# Substitutions in a nanobody against a cupin type-2 domain-containing protein

The target, a cupin type-2 domain-containing protein: MEYEVVDTDSVAEIEMAGIDQFPAGHKQLTAALGLDETHVNVWRYESGDSTAFHAHREQEEVFYVLEGEFEVTLGDPEDPETRRIGPGSAYAAGPEVGHGHEYLGDDEGLVLAIGAPPVDDTFRDPETL

The starting nanobody, numbered sequentially rather than by an antibody scheme: QVQLVESGGGSVQAGGSLRLSCAASGTTSPLNTLGWFRQAPGKEREGVAALNRSWDAQYYADSVKGRFTVSLDNAKNTVYLQMNSLKPEDTALYYCAAREGSGFEVFWEKEYDYWGQGTQVTVSA

Folding the sequences together gives this model.
């Protein structure tokens, strides 16, 4: 695509409700903007929801908190670092780096996620996570 | 080589039910993500429902949530789409698709390596 503009309020949400320790849903800005080189999503979280700890073989990911407070888990699965972050904060994880985050509120959390290259290379091997 | 074969399509009146099946063969490793897509005449193909083995998770488009259920029979290597309370707007060619990856973007068509030829579902008023 050459260029595109979208209001996220006009993007249909993909719901994942009823799955424990998983996001409640997301909006695929990748598709809405017609992106070929990056994945972009806005993830929505309800009480108890999280993005489970995982890594990518090749993809670099960036997460930016739009709303709510989150506990981020990063790095070596045997000795991970944890941090609390809120709106306006971001974290990034390169290839092979374990990462995940949990929503700490009881209202609604929103996280912008950006990944490149746009590959499906997620893994959660216990020995590497 | 991997082959996906859909079956169970047909004609039904509004409010009725159908169960689609997608049998996978020729795999040397588990297909981690299995999805159902549909294309109505004159429209873009869209994701309907999917499941991800790695996360034990099921996904639904908002338009079908509460009416459709995706499930997997590992012994038969077959994924199902149970469609209840069907509406005329559910009329479409339904495709089964699969990929080995376990990423969270289950309705991103470019990530699917294997596709069936489709099965027609027609819902009359």

All structures and outcomes here come from computed predictions, and no affinity has been measured.

## Round 1: p.Glu105Asn

The starting nanobody, our first reference, has no reliable docked position, so its CDR3 residue Glu105 has no assignable partners. With asparagine there, the design comes out behind in the prediction. Its placement is just as uncertain, leaving no contacts to explain the difference.

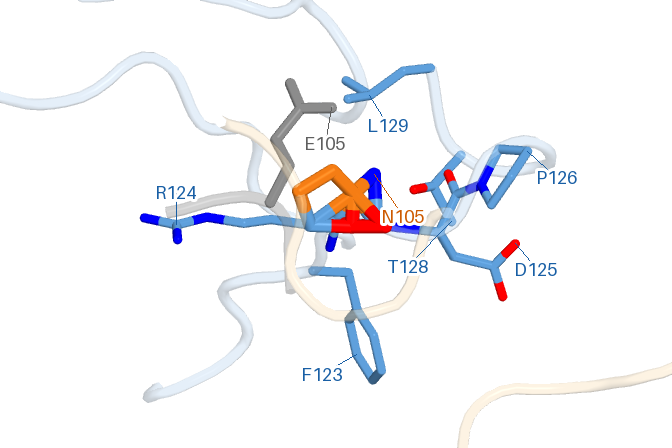
p.Glu105Asn near target residues Phe123 to Pro126, with the old binder laid onto the new pose and, as in all close-ups, the old side chain gray, the new one orange and the target blue. Each close-up shows one of several predicted models, with close polar atoms joined by dashes; the text follows the consensus of the predictions, so the two can differ.

## Round 2: p.Tyr59Phe

Tyr59, in CDR2 of the same unplaced binder, loses its hydroxyl. The variant comes out far ahead in the prediction and becomes the reference. It now docks convincingly, with Phe59 against target Ile14, Met16 and His26. This largely nonpolar patch probably suits a plain ring better than one carrying a polar group.

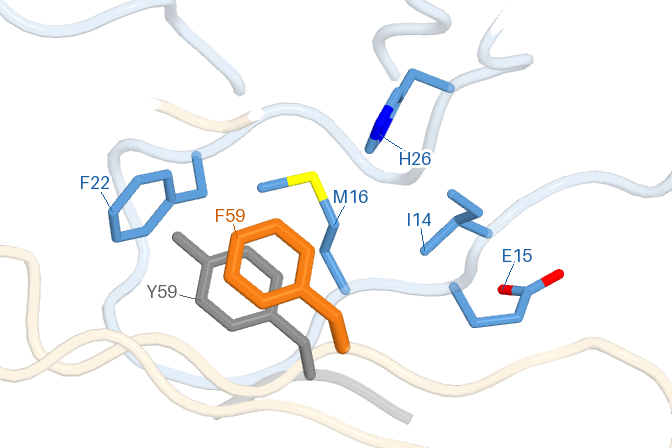
p.Tyr59Phe with target Ile14, Met16 and His26.

## Round 3: p.Ala57Ile

Ala57, also in CDR2, only grazes target Ala17. Isoleucine puts the design ahead in the prediction and is carried forward. Ile57 reaches target Met16 and Phe22, and binder Phe104 now rests on Met16 too. The larger side chain seems to complete a hydrophobic cluster shared by CDR2 and CDR3.

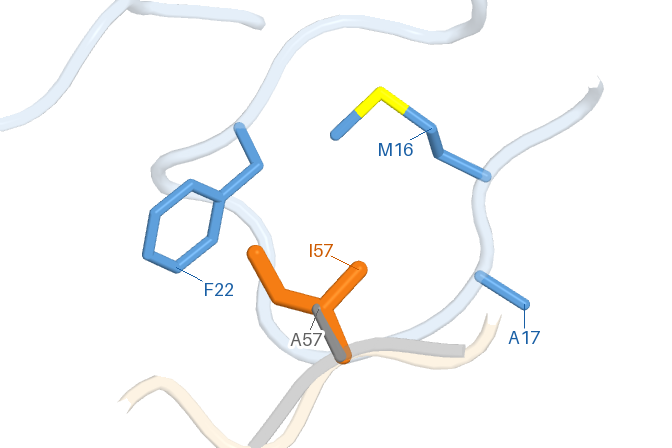
p.Ala57Ile with target Met16, Ala17 and Phe22.

## Round 4: p.Glu111Asn

In CDR3, Glu111 hydrogen-bonds to target His39 but lies near the like-charged Asp120. The asparagine variant comes out level with the reference, which stays. Asn111 merely brushes the target, binder Trp108 trades target Ala31 for His39 and Pro118, and binder Glu105 loses its bond to Thr30. Relief from repulsion may be cancelled by the lost hydrogen bonds.

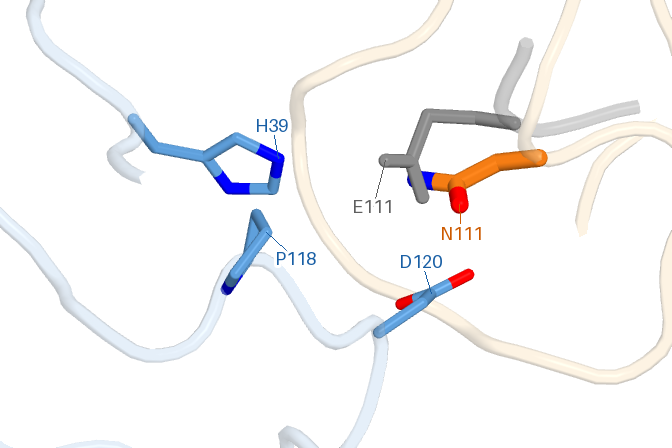
p.Glu111Asn with target His39, Pro118 and Asp120.

## Round 5: p.Gly101His

Gly101 of CDR3 makes only glancing contact with target Asp120. With histidine in its place, the prediction puts the design behind. His101 does lie against Asp120, but binder Arg99 loses its salt bridge to that residue, which is probably a poor exchange.

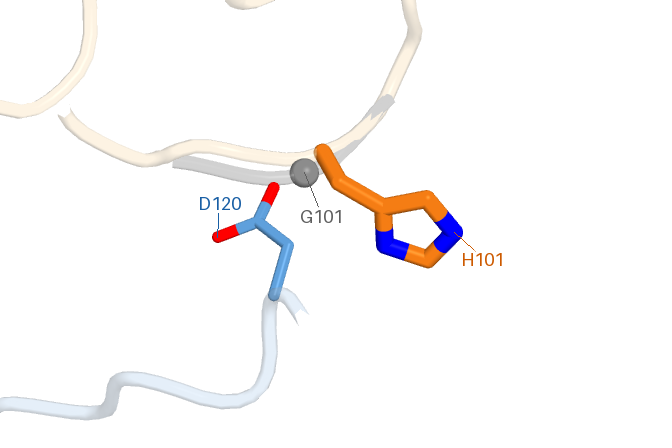
p.Gly101His with target Asp120.

## Round 6: p.Phe59Ile

The binder's Phe59 covers target Ile14, Met16 and His26. Isoleucine here comes out behind in the prediction, and touches only Met16. Binder Ile57 slides from Met16 to target Ile19, and the main-chain hydrogen bond between binder Gln58 and target Ala17 disappears. Despite some new contacts from CDR3, a shorter, branched side chain appears unable to hold CDR2 in place.

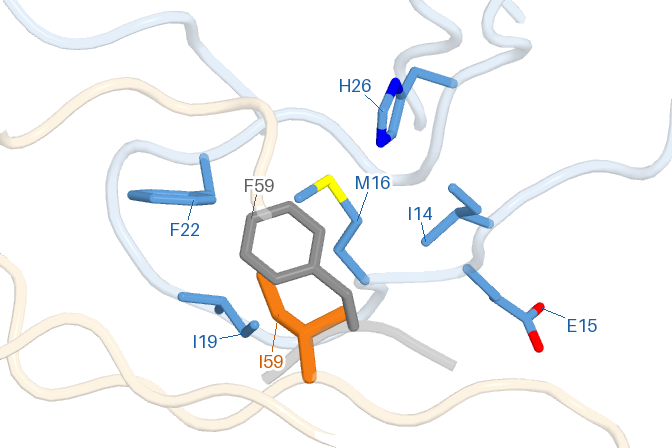
p.Phe59Ile with target Ile14, Met16, Ile19 and His26.

## Round 7: p.Trp55Pro/p.Ile57Met

In CDR2, Trp55 lies against target Phe22, His54, Thr122 and Arg124, and Ile57 against Met16 and Phe22. The double substitution lands far behind in the prediction. Met57 keeps isoleucine's partners and adds target Ile19, but Pro55 hardly reaches Ile19 and Arg124, and binder Phe104 leaves Met16. Losing the broad indole is the likeliest cause, though the substitutions are not tested separately.

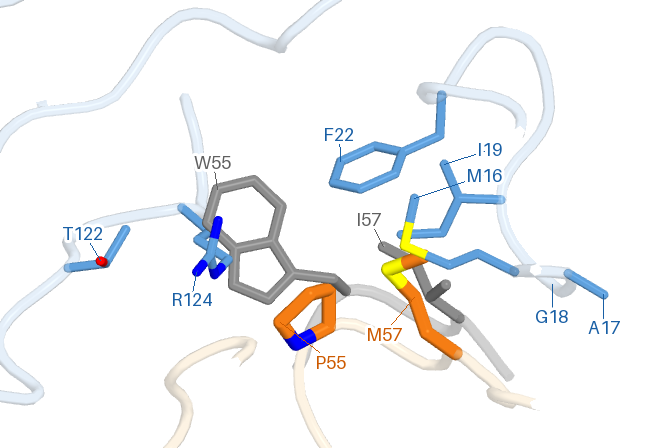
p.Trp55Pro/p.Ile57Met with target Met16, Ile19, Phe22, Thr122 and Arg124.

## Round 8: p.Lys110Asp

Lys110 in CDR3 forms a salt bridge with target Asp36. Reversing its charge leaves the design behind in the prediction. Asp110 finds no lasting partner, and binder Glu105 loses its hydrogen bond to target Thr30. An acid presumably has little to offer where the target already presents one.

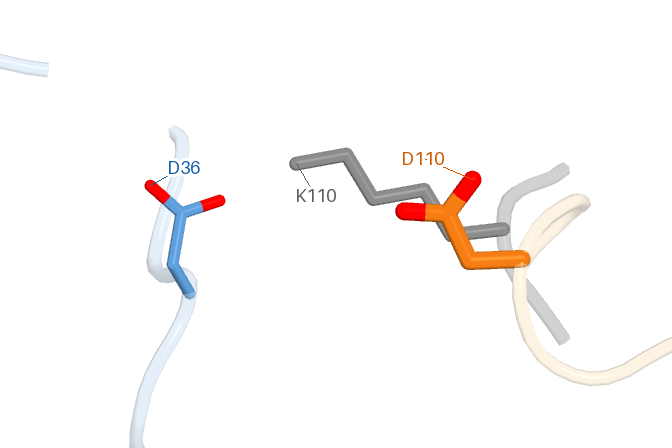
p.Lys110Asp with target Asp36.

## Round 9: p.Phe59Met

Methionine takes the place of the binder ring that sits on target Ile14, Met16 and His26. The prediction finds little to choose between them, and Phe59 stays. Met59 retains Ile14 and Met16, while target His26 now hydrogen-bonds to the backbone of binder Phe104. Nonpolar reach seems to matter more here than aromaticity.

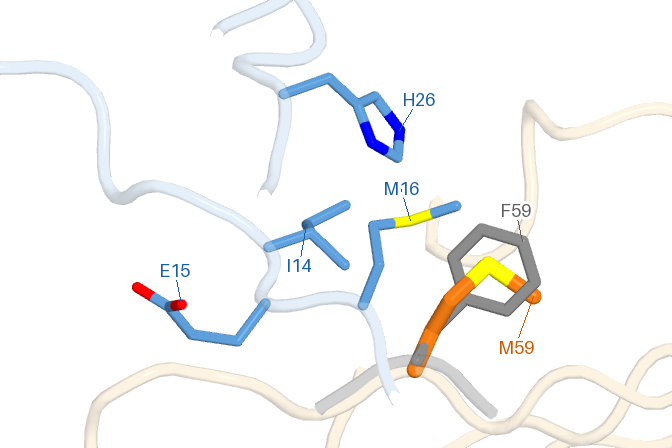
p.Phe59Met with target Ile14, Met16 and His26.

## Round 10: p.Ser102Gly/p.Gly103Lys

Ser102 and Gly103 of CDR3 both hydrogen-bond through their backbones to target Asp120. Replaced together, they come out behind in the prediction. Gly102 scarcely meets Asp120, and Lys103 bonds to the main chain of target Pro118 instead. Binder Phe104 gains backbone bonds to target His26 and Gln28 but comes off Met16. The loop seems to settle less favorably, though neither substitution can be singled out.

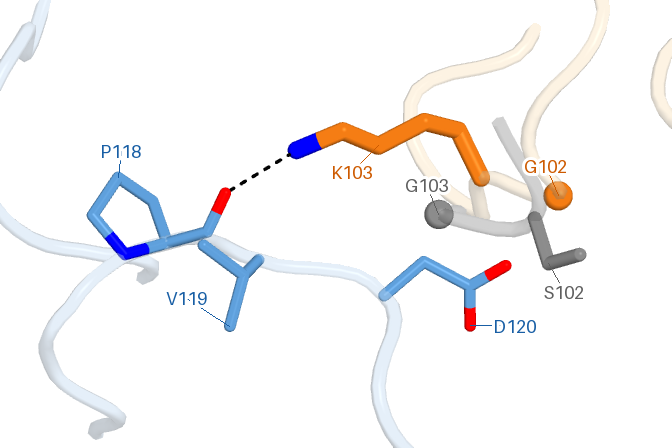
p.Ser102Gly/p.Gly103Lys with target Pro118, Val119 and Asp120, the old binder laid onto the new pose.

## Round 11: p.Phe59Glu

Glutamate replaces binder Phe59 over target Ile14, Met16 and His26. This design falls far behind in the prediction and no longer docks with any confidence. Burying a carboxylate on a mostly nonpolar patch would be costly, and the nearby target Glu15 may add repulsion.

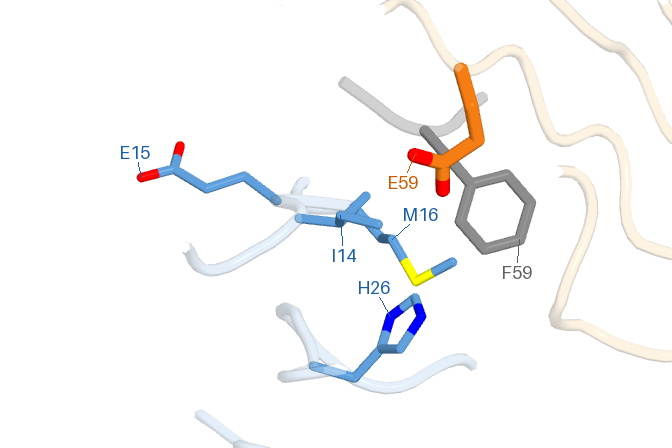
p.Phe59Glu with target Ile14, Glu15, Met16 and His26.

## Round 12: p.Phe59Val

Valine is tried for the same binder ring, the partner of target Ile14, Met16 and His26. It comes out far behind the reference in the prediction. Val59 touches only target Ile19, binder Ile57 also moves there from Met16, and binder Tyr60 loses its main-chain bond to target Glu15. This resembles the slippage seen with isoleucine, and suggests that hydrophobicity without length is insufficient.

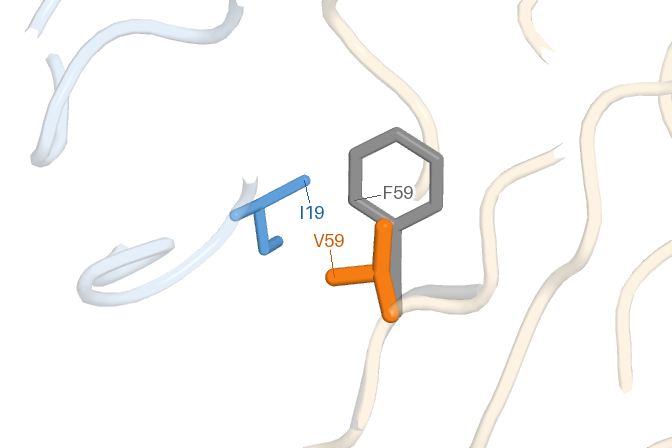
p.Phe59Val with target Ile19, the old binder laid onto the new pose.

## Round 13: p.Phe104Lys

Phe104 of CDR3 nestles among target Met16, Phe22 and Trp43. Lysine sends the design far behind in the prediction. It keeps Trp43 and hydrogen-bonds to target His54, but gives up Met16 and Phe22. A thin, charged chain is probably a poor filler for this hydrophobic site.

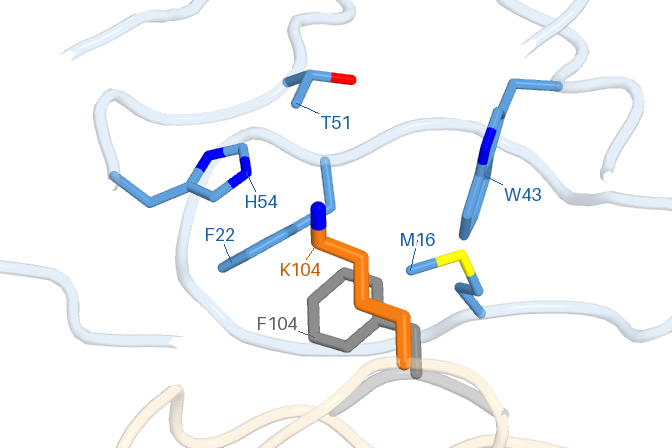
p.Phe104Lys with target Met16, Phe22, Trp43 and His54.

## Round 14: p.Ser102Asp

The backbone of binder Ser102 hydrogen-bonds to target Asp120. With aspartate there, the design comes out ahead in the prediction and becomes the reference. The backbone bond now goes to target Thr122. The new carboxylate has no evident partner, so the contacts do not explain the gain.

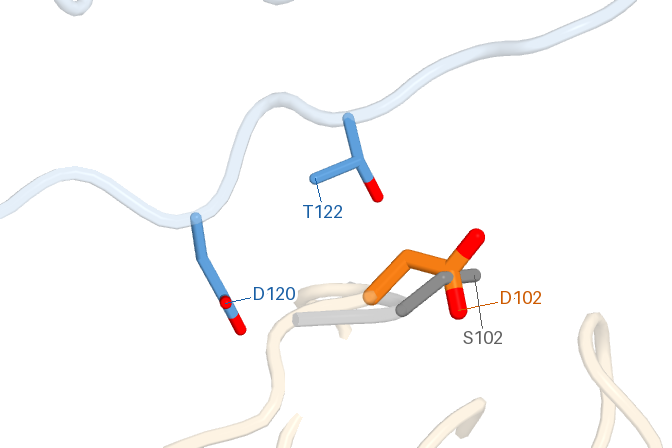
p.Ser102Asp with target Asp120 and Thr122.

## Round 15: p.Phe107Arg

Phe107, in CDR3, rests on target Ile14. The prediction places the arginine variant far behind, and the whole binder shifts. Arg107 bonds to the backbone of target Glu15 and Ala17 and lies on Met16 and Ile19. CDR2 rearranges, with Ile57 losing target Met16 and Trp55 losing Arg124. The new polar contacts apparently cannot make up for the disturbed hydrophobic packing.

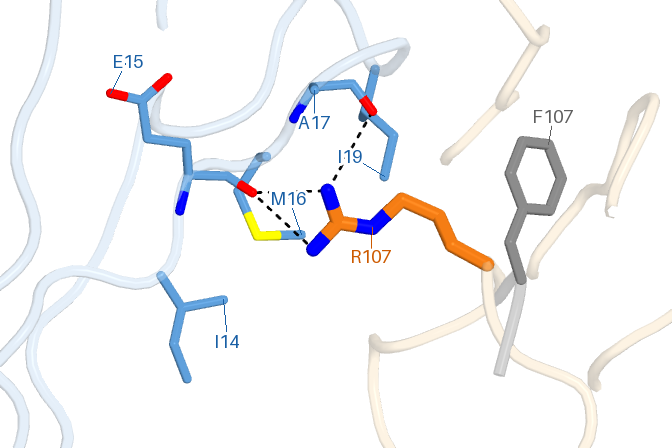
p.Phe107Arg with target Ile14, Glu15, Met16, Ala17 and Ile19, the old binder laid onto the new pose.

## Round 16: p.Val106Thr/p.Trp108Tyr

In CDR3, Val106 just skims target Gln28, while Trp108 covers Thr30, Ala31 and Gly34. The pair comes out ahead in the prediction, and both substitutions are carried forward. Thr106 hydrogen-bonds to Gln28, as does the backbone of binder Phe104. Tyr108 preserves tryptophan's packing and adds bonds to the main chain of target Gly34 and Leu35. Each new hydroxyl seems to find a partner without sacrificing fit, but the credit cannot be divided.

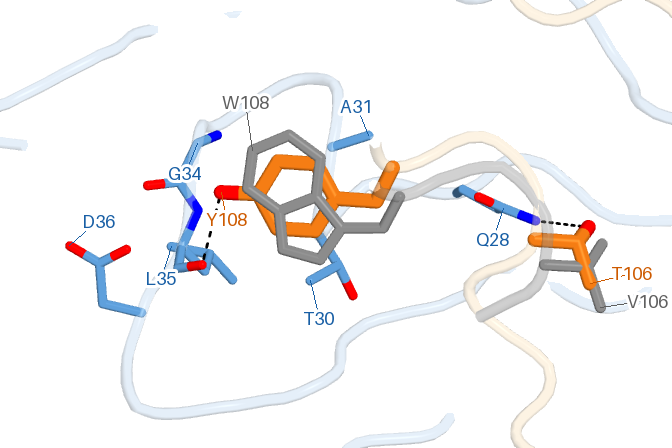
p.Val106Thr/p.Trp108Tyr with target Gln28, Thr30, Ala31, Gly34 and Leu35.

## Round 17: p.Glu105Arg

In the current reference, binder Glu105 hydrogen-bonds to target Thr30 and Asn41 and lies against Thr30 and His39. Arginine comes out far behind in the prediction. It bonds to target His39 and the Pro118 backbone and forms a salt bridge with Asp120. Meanwhile binder Phe104 loses target Met16, Phe107 its backbone bond to Gln28, and Tyr108 its bond to Gly34. Glutamate probably seats the loop in a way that the new salt bridge cannot replace.

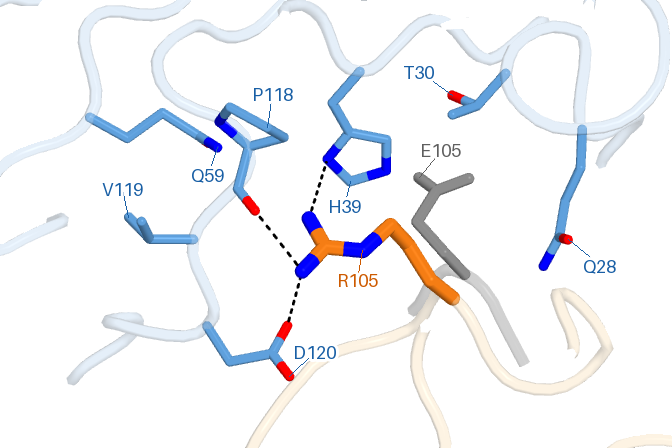
p.Glu105Arg with target Thr30, His39, Pro118 and Asp120.

## Round 18: p.Phe59Tyr

Binder Phe59, still on target Ile14, Met16 and His26, regains its original hydroxyl. The design comes out behind in the prediction, although Tyr59 touches the same residues. Binder Trp55 and Asp102 gain hydrogen bonds around target Thr122, but Gly103 loses its bond to Asp120, and Phe104 loses both Met16 and Gln28. The hydroxyl may unsettle the adjoining CDR3, which would agree with round 2.

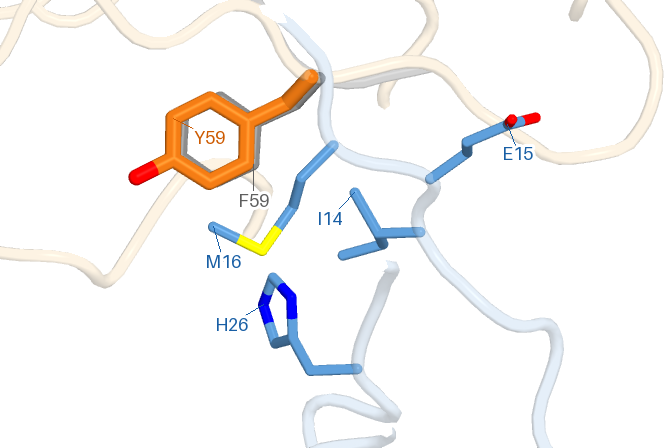
p.Phe59Tyr with target Ile14, Met16 and His26.

## The final design

The best design is the reference from round 16, p.Ala57Ile/p.Tyr59Phe/p.Ser102Asp/p.Val106Thr/p.Trp108Tyr. It comes out far ahead of the start in the prediction and has a confidently modelled interface.

Its sequence: QVQLVESGGGSVQAGGSLRLSCAASGTTSPLNTLGWFRQAPGKEREGVAALNRSWDIQFYADSVKGRFTVSLDNAKNTVYLQMNSLKPEDTALYYCAAREGDGFETFYEKEYDYWGQGTQVTVSA

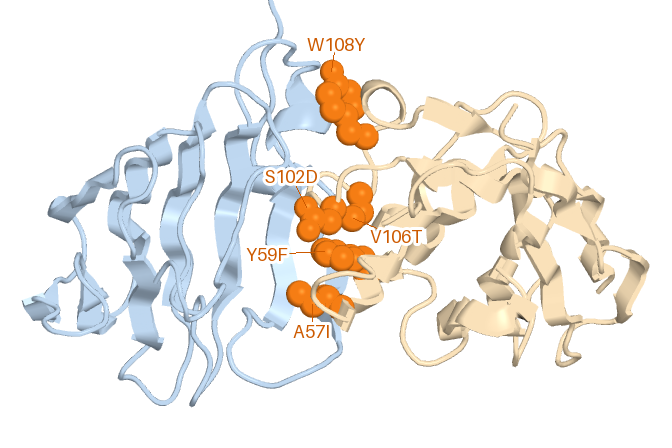
The final complex, with the target pale blue, the binder pale orange and the side chains that differ from the start as orange spheres.

## What this target wants from a binder

The predictions favor a hydrophobic core around target Ile14, Met16, Phe22 and Trp43, supplied by binder Ile57, Phe59, Phe104 and Phe107, with Trp55 alongside. Position 59 needs a large nonpolar side chain, either phenylalanine or methionine, and position 57 does better with isoleucine than alanine. Main-chain bonds from binder Gln58 and Tyr60 to target Ala17 and Glu15 border this core, as does a salt bridge from binder Lys65 to Glu15.

Around the core, the predictions favor matched polar groups. Binder Glu105 serves target Thr30 and Asn41, and Thr106 and Tyr108, tested only together, serve Gln28 and the Gly34–Leu35 backbone. Binder Arg99 and Lys110 pair with target Asp120 and Asp36. Aspartate is preferred to serine at binder position 102, for reasons that remain unclear.

The substitutions to avoid, by these predictions, are charged residues at binder positions 59, 104 and 107, short branched side chains or tyrosine at 59, histidine at 101, and charge reversals at 105 and 110. New contacts seldom help when they come at the cost of the packing on target Met16.